Mutating an antibody Fv against a bacterial SH3b domain-containing protein

Target sequence: MSAINVRDLAPGTSIVLADGAEAEIVTNPGDGMWLFARYLSSPRDPTLVGQEEMIFAPDVVALGR

Starting antibody, numbered sequentially along each chain: VH: EVQLQQSGADLVKPGASVKLSCTASGFTSTNIMYHWVKQRPEQGLEWIGRIVTRSGFIKYDPKFQGKATITTDTSSNTAYLQLSSLTSEDTAVYYCASYGPLPGSPRMYWGQGTSVTVSS VL: DIQMTQSPASLSASVGETVTITCRASGNINYYLAWYQQKQGKSPQLLVYSTSNLADGVPSRFSGSGSGTQYSLKINSLQPEDFGSYYCQHESGGTMTFGGGTKLEIK

All structures and changes in binding described here are predicted by computation, not measured.

How do light-chain Asn30Asp + Ser50Asn compare with the starting design?

Prediction: The pair strongly destabilizes the complex. In CDR-L1, Asn30 hydrogen-bonds to the backbone of target Ala3 and rests against Asn5, whereas Asp30 only grazes target Arg7. In CDR-L2, position 50 trades hydrogen bonds with target Arg7, Asp31 and Gly32 for one to the Gly30 backbone. The antibody shifts, and heavy-chain Arg50 and Arg54 lose salt bridges to target Asp59 and Asp45, respectively. The starting design remains the current lead.

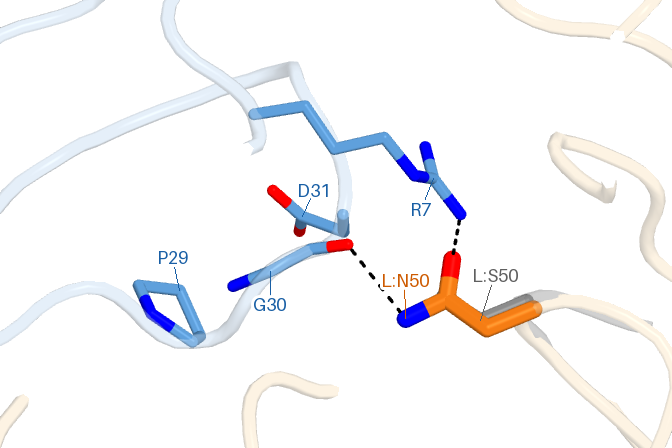
Light-chain Ser50Asn near target Arg7, Gly30 and Asp31, with the old binder laid onto the variant's pose (old side chain gray, new orange, target blue). Dashes in these pictures mark polar contacts in a single prediction; the description keeps to bonds found in a majority of the models.

What do heavy-chain Thr53Ser + Ser55Thr do in CDR-H2?

Prediction: The effect is positive. Position 53 has no stable target contact with either side chain. Thr55 keeps the backbone hydrogen bond to target Arg44 but gives up the packing Ser55 has there. These contacts do not explain the gain. Both mutations carry forward into the current lead.

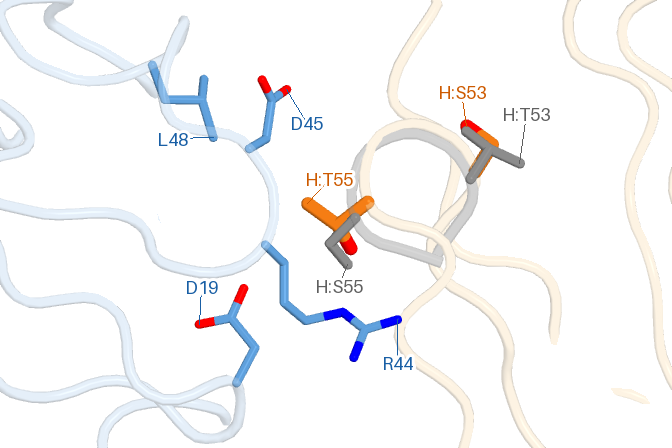
Heavy-chain Thr53Ser + Ser55Thr near target Asp19, Arg44 and Asp45.

What follows from heavy-chain Arg54Tyr + Pro103Thr with light-chain Tyr32Arg?

Prediction: This variant is far inferior by the score, with no reliable binding arrangement. In the lead, Arg54 of CDR-H2 forms salt bridges with target Asp45 and Glu53, which neutral tyrosine cannot do. Pro103 of CDR-H3 lies against target Pro29, Phe36 and Met54, while Tyr32 of CDR-L1 covers target Ala3, Ile4, Ala57 and Pro58. More polar replacements probably suit those largely nonpolar patches poorly. The lead is unchanged.

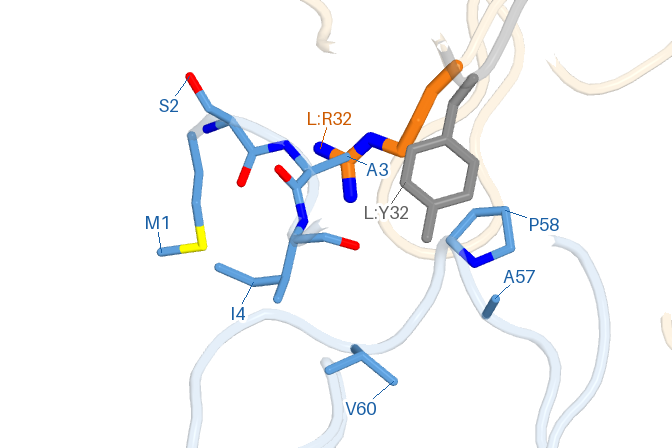
Light-chain Tyr32Arg, placed on the lead's pose, beside target Ala3, Ile4, Ala57 and Pro58.

How does the complex respond to heavy-chain Arg54Lys + light-chain Tyr49His?

Prediction: It is greatly destabilized, and the pose becomes uncertain. Lysine retains the positive charge but lacks arginine's broad guanidinium group, which may be needed to span target Asp45 and Glu53. Framework Tyr49 leans on target Met33, where histidine would offer a smaller, more polar ring. Either mutation could be responsible, and neither is kept.

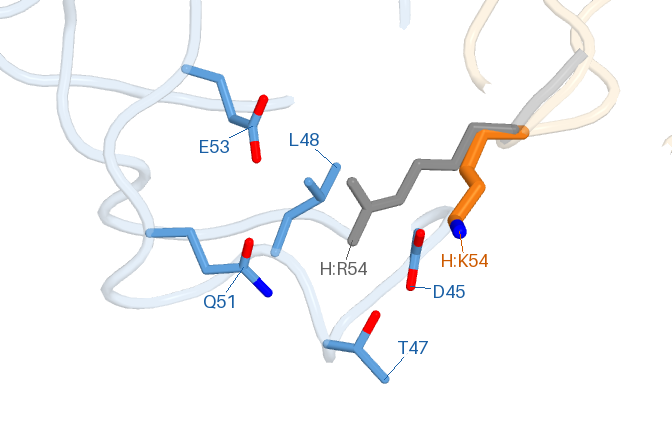
Heavy-chain Arg54Lys, placed on the lead's pose, near target Asp45, Leu48 and Glu53.

What is the effect of heavy-chain Thr55Gln + light-chain Gly93Tyr?

Prediction: The effect is strongly negative, leaving no trustworthy pose. Both original residues bond through their backbones, Thr55 to target Arg44 and Gly93, in CDR-L3, to the backbone of target Pro58. Such bonds require a close approach, which larger side chains may obstruct. The lead stands.

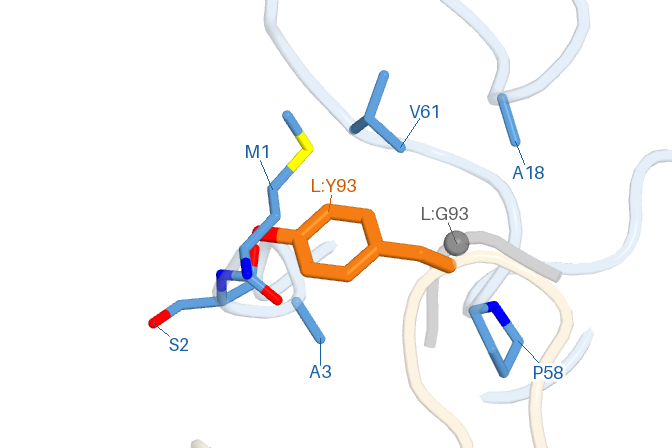
Light-chain Gly93Tyr, placed on the lead's pose, near target Ala3, Ala18 and Pro58.

How do heavy-chain Phe57Pro + light-chain Tyr49Leu fare?

Prediction: They destabilize the complex severely, and the antibody cannot be placed with confidence. Phe57 of CDR-H2 lies across target Ala18, Asp19 and Arg44. Proline removes that broad surface and restricts the backbone, while Leu49 removes the ring next to target Met33. Losing two aromatic contacts is a plausible cause, and the variant is dropped.

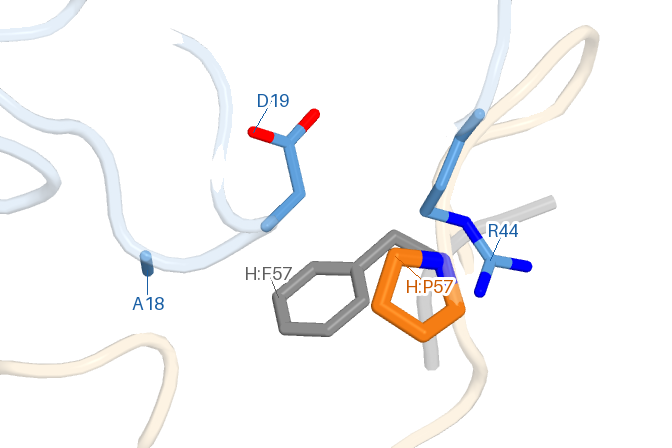
Heavy-chain Phe57Pro, placed on the lead's pose, beside target Ala18, Asp19 and Arg44.

What happens with heavy-chain Tyr99Lys + Gly100Ala + Leu102Asn in CDR-H3?

Prediction: The result is much inferior by the score, without a dependable pose. Tyr99 sits against target Met33, Trp34 and Phe56, a hydrophobic cluster likely to disfavor a charged lysine. Gly100 and Leu102 only brush the target, so position 99 is the main suspect, though it is not tested alone. The lead stays.

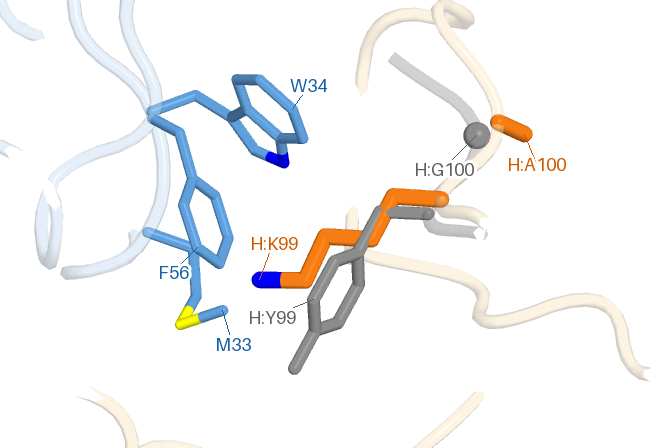
Heavy-chain Tyr99Lys + Gly100Ala, placed on the lead's pose, near target Met33, Trp34 and Phe56.

Where do heavy-chain Tyr99Phe + Leu102Ile leave the design?

Prediction: Stability is essentially unchanged. Phe99 still meets target Met33 and Phe56, although the Trp34 contact lapses, and Ile102 remains marginal. This suggests that the ring at 99 matters more than its hydroxyl. With no clear gain, the lead keeps Tyr99 and Leu102.

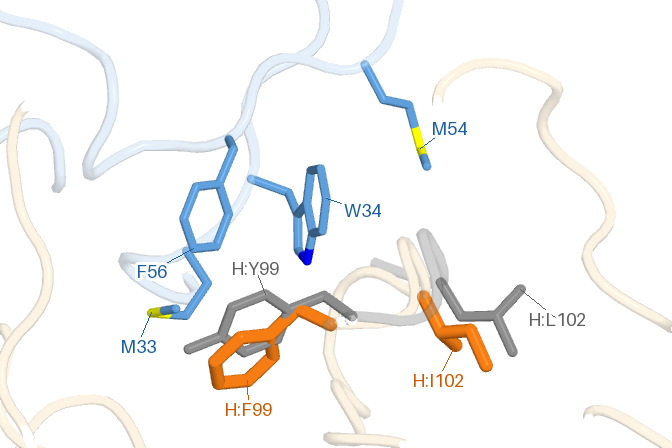
Heavy-chain Tyr99Phe + Leu102Ile near target Met33, Trp34, Met54 and Phe56.

What comes of heavy-chain Gly56Ile + light-chain Ser92Phe?

Prediction: The effect is large and negative. Gly56 of CDR-H2 has a backbone hydrogen bond to target Arg44, which Ile56 loses. In CDR-L3, Phe92 packs against target Ala3 and Asn5 but lacks serine's hydrogen bond to the Ala3 backbone. The pose moves, possibly to accommodate the bulk, and heavy-chain Arg50 loses its salt bridge to target Asp59. Neither mutation is retained.

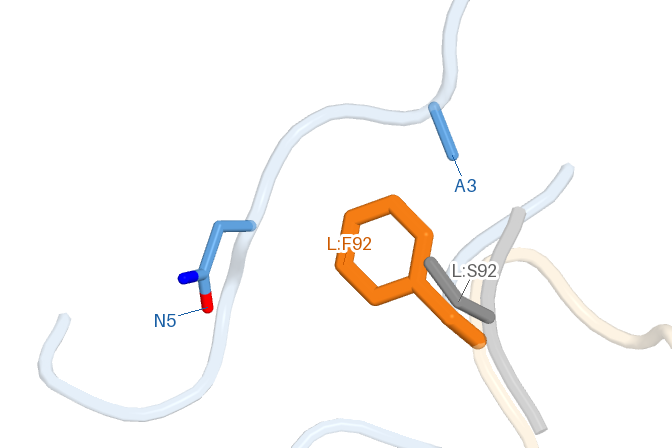
Light-chain Ser92Phe near target Ala3 and Asn5, with the old binder laid onto the variant's pose.

How do heavy-chain Met33Trp + Leu102Tyr with light-chain Gly93Thr compare with the lead?

Prediction: They are far inferior by the score and yield no convincing pose. Heavy-chain Met33, in CDR-H1, touches target Phe56, and a rigid tryptophan may not fit where flexible methionine does. Tyr102 enlarges a peripheral residue, while Thr93 adds a branched side chain at the backbone bond to target Pro58. Crowding is plausible at any of these sites. The lead holds.

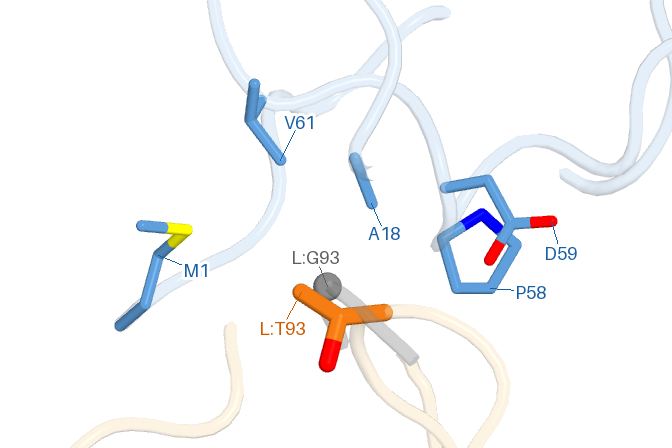
Light-chain Gly93Thr near target Ala18, Pro58 and Asp59.

What do heavy-chain Arg54Pro + light-chain Asn30His bring?

Prediction: The complex is heavily destabilized, with its arrangement left in doubt. Proline cannot form the salt bridges to target Asp45 and Glu53, and it may also distort CDR-H2. His30 replaces a residue resting on target Asn5, with an effect that cannot be separated out. Both are discarded.

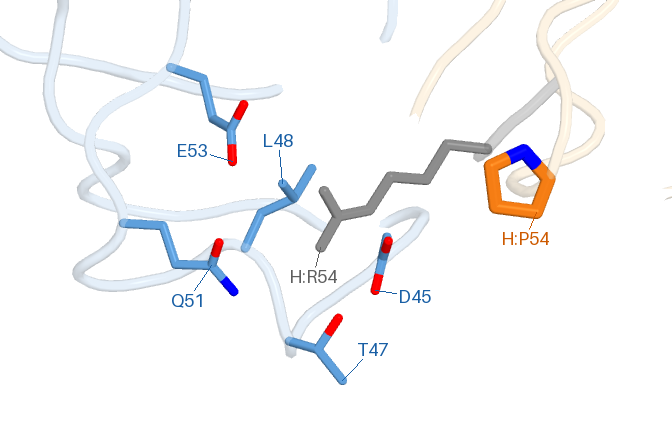
Heavy-chain Arg54Pro, placed on the lead's pose, near target Asp45, Leu48 and Glu53.

What results from light-chain Tyr32Ala + Ser92Asp?

Prediction: The pair has a strongly negative effect. Alanine gives up tyrosine's packing on target Ala3, Ile4, Ala57 and Pro58, along with a hydrogen bond to the Ile4 backbone. Asp92 loses serine's bond to the target Ala3 backbone. The antibody adopts a different pose in which both residues hardly reach the target, suggesting that this region helps orient it. The lead is retained.

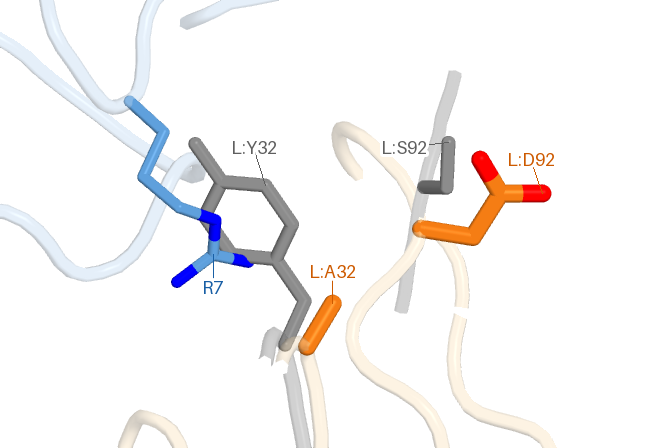
Light-chain Tyr32Ala + Ser92Asp with target Arg7, the old binder laid onto the variant's pose.

How do heavy-chain Gly100Asp + Met108Ala in CDR-H3 affect the complex?

Prediction: They stabilize it. Position 100 only skims target Trp34 before and after, and 108 has no lasting target contact. Elsewhere, light-chain Asn30 gains contact with target Ala3, and light-chain Ser50 gains a hydrogen bond to the target Gly32 backbone. An indirect effect through loop shape is possible, but the mutated residues' own contacts give no explanation. This variant becomes the current lead.

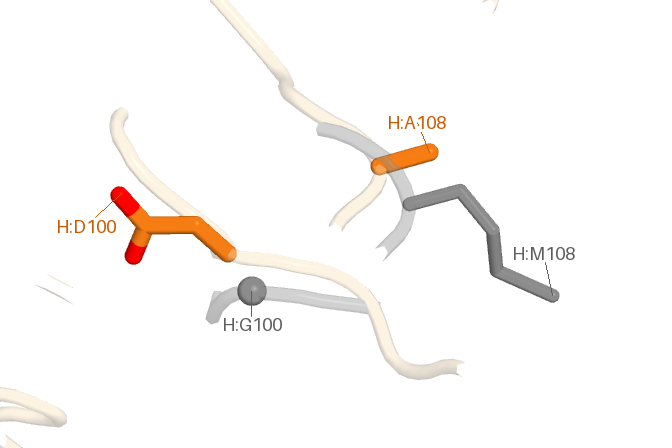
Heavy-chain Gly100Asp + Met108Ala, with no target residue near enough to draw.

What about heavy-chain Arg54Val + Phe57Lys with light-chain Thr51Asp?

Prediction: The score puts this variant far below the lead, and no reliable pose emerges. Valine forfeits the salt bridges to target Asp45 and Glu53, and Lys57 replaces a ring with a positive charge beside target Arg44. Asp51 in CDR-L2 could in principle attract target Arg7, which Thr51 grazes, but any such benefit is not apparent. None is carried forward.

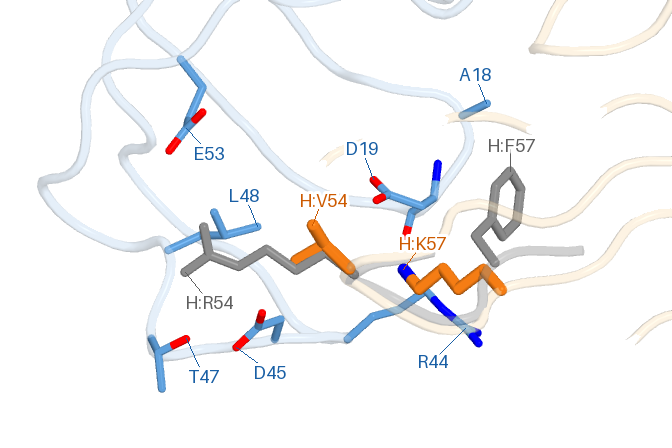
Heavy-chain Arg54Val + Phe57Lys, placed on the lead's pose, near target Asp19, Arg44, Asp45 and Glu53.

How do light-chain Tyr32Phe + Ser50Tyr + Ser52Asp perform?

Prediction: The combination is superior by the score. Phe32 loses the contacts with target Ala3 and Ile4 but keeps Ala57 and Pro58 and adds Val6. Tyr50 replaces serine's hydrogen bonds with new ones to target Asn5 and the Val6 backbone, and packs against Asn5, Val6, Arg7 and Gly32. In CDR-L2, Ser52 makes no steady contact, whereas Asp52 forms a salt bridge with target Arg7. Broader packing and charge pairing probably both help, though no single mutation can be credited. All three enter the current lead.

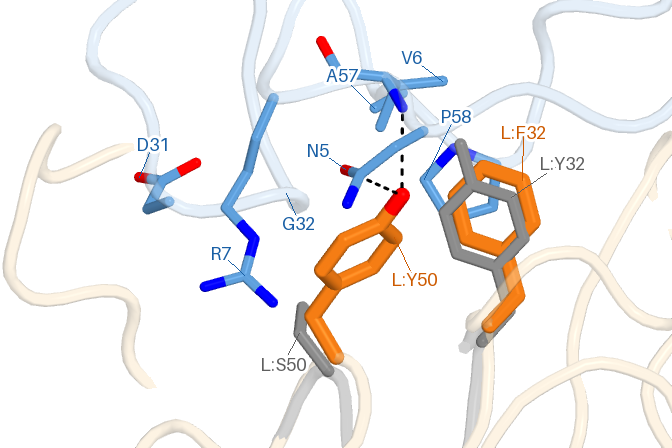
Light-chain Tyr32Phe + Ser50Tyr near target Asn5, Val6, Arg7 and Pro58.

What changes with heavy-chain Arg54Leu + light-chain Gly94Gln?

Prediction: The complex is sharply destabilized. Leu54 touches target Leu48 and Glu53, but both salt bridges are gone. In CDR-L3, where Gly94 scarcely meets the target, Gln94 contacts target Ala18 and bonds to the Pro58 backbone, while neighboring Gly93 loses its own bond there. The new contacts apparently cannot offset the losses, so the lead stays.

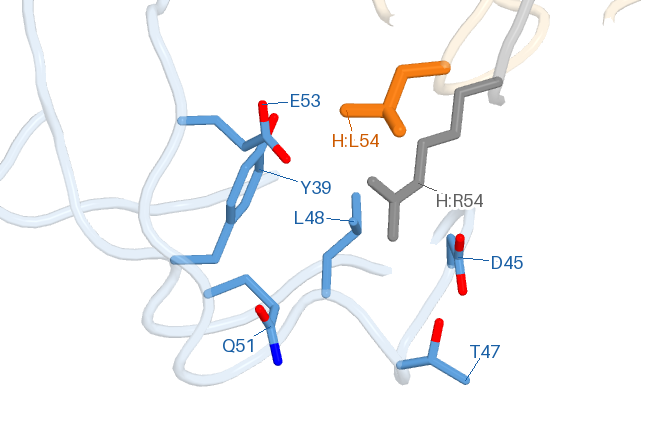
Heavy-chain Arg54Leu among target Asp45, Leu48 and Glu53.

What is the outcome of light-chain Phe32Tyr + Ser92Arg?

Prediction: The effect is strongly negative. Tyr32 retains target Val6 and Pro58 but loses Ala57. Arg92 bonds to the backbone of target Val60, where serine merely brushes Pro58, and light-chain Asn30 loses its bond to the target Ile4 backbone. Since earlier leads accommodate Tyr32, the bulky arginine is the likelier cause, although the surroundings have since changed. The variant is set aside.

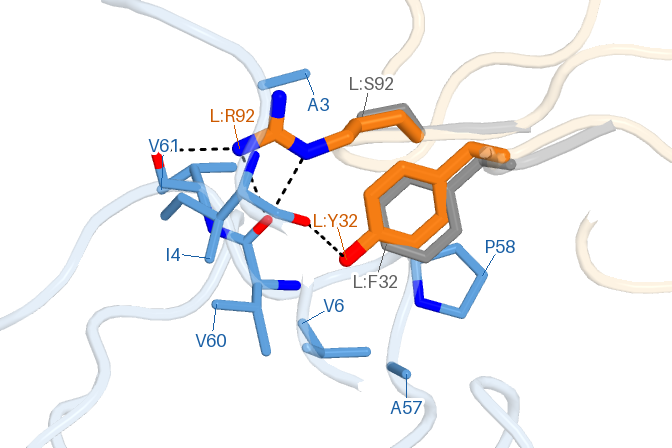
Light-chain Phe32Tyr + Ser92Arg near target Val6, Ala57, Pro58 and Val60.

The best design overall combines heavy-chain Thr53Ser + Ser55Thr + Gly100Asp + Met108Ala with light-chain Tyr32Phe + Ser50Tyr + Ser52Asp. It is far superior to the start by the score, and its interface is modelled with confidence.

Final antibody: VH: EVQLQQSGADLVKPGASVKLSCTASGFTSTNIMYHWVKQRPEQGLEWIGRIVSRTGFIKYDPKFQGKATITTDTSSNTAYLQLSSLTSEDTAVYYCASYDPLPGSPRAYWGQGTSVTVSS VL: DIQMTQSPASLSASVGETVTITCRASGNINYFLAWYQQKQGKSPQLLVYYTDNLADGVPSRFSGSGSGTQYSLKINSLQPEDFGSYYCQHESGGTMTFGGGTKLEIK

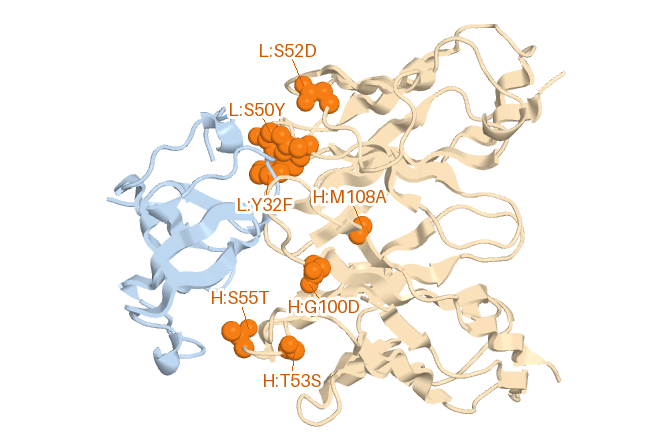
The whole final complex, target pale blue and binder pale orange, with side chains that differ from the start as orange spheres.

For this target, the predictions favor arginines opposite its acidic residues: heavy-chain Arg54 for target Asp45 and Glu53, and heavy-chain Arg50 for target Asp59. Every variant replacing Arg54, even with lysine, is much worse, although each carries other mutations too.

They also favor rings on the packing surfaces: tyrosine or phenylalanine at heavy-chain 99 against target Met33 and Phe56, heavy-chain Phe57 near target Arg44, light-chain Tyr49 on target Met33, and an aromatic at light-chain 32 over target Pro58. Around target Asn5 to Arg7, the preferred combination is light-chain Phe32, Tyr50 and Asp52, supplying packing, hydrogen bonds and a complementary negative charge.

Small residues are favored at heavy-chain 55 and 56 and light-chain 92 and 93, where the loops approach target Arg44 and Pro58. The predictions argue against adding bulk there, putting charges on hydrophobic patches, or replacing the contacting residues of CDR-H2 with proline.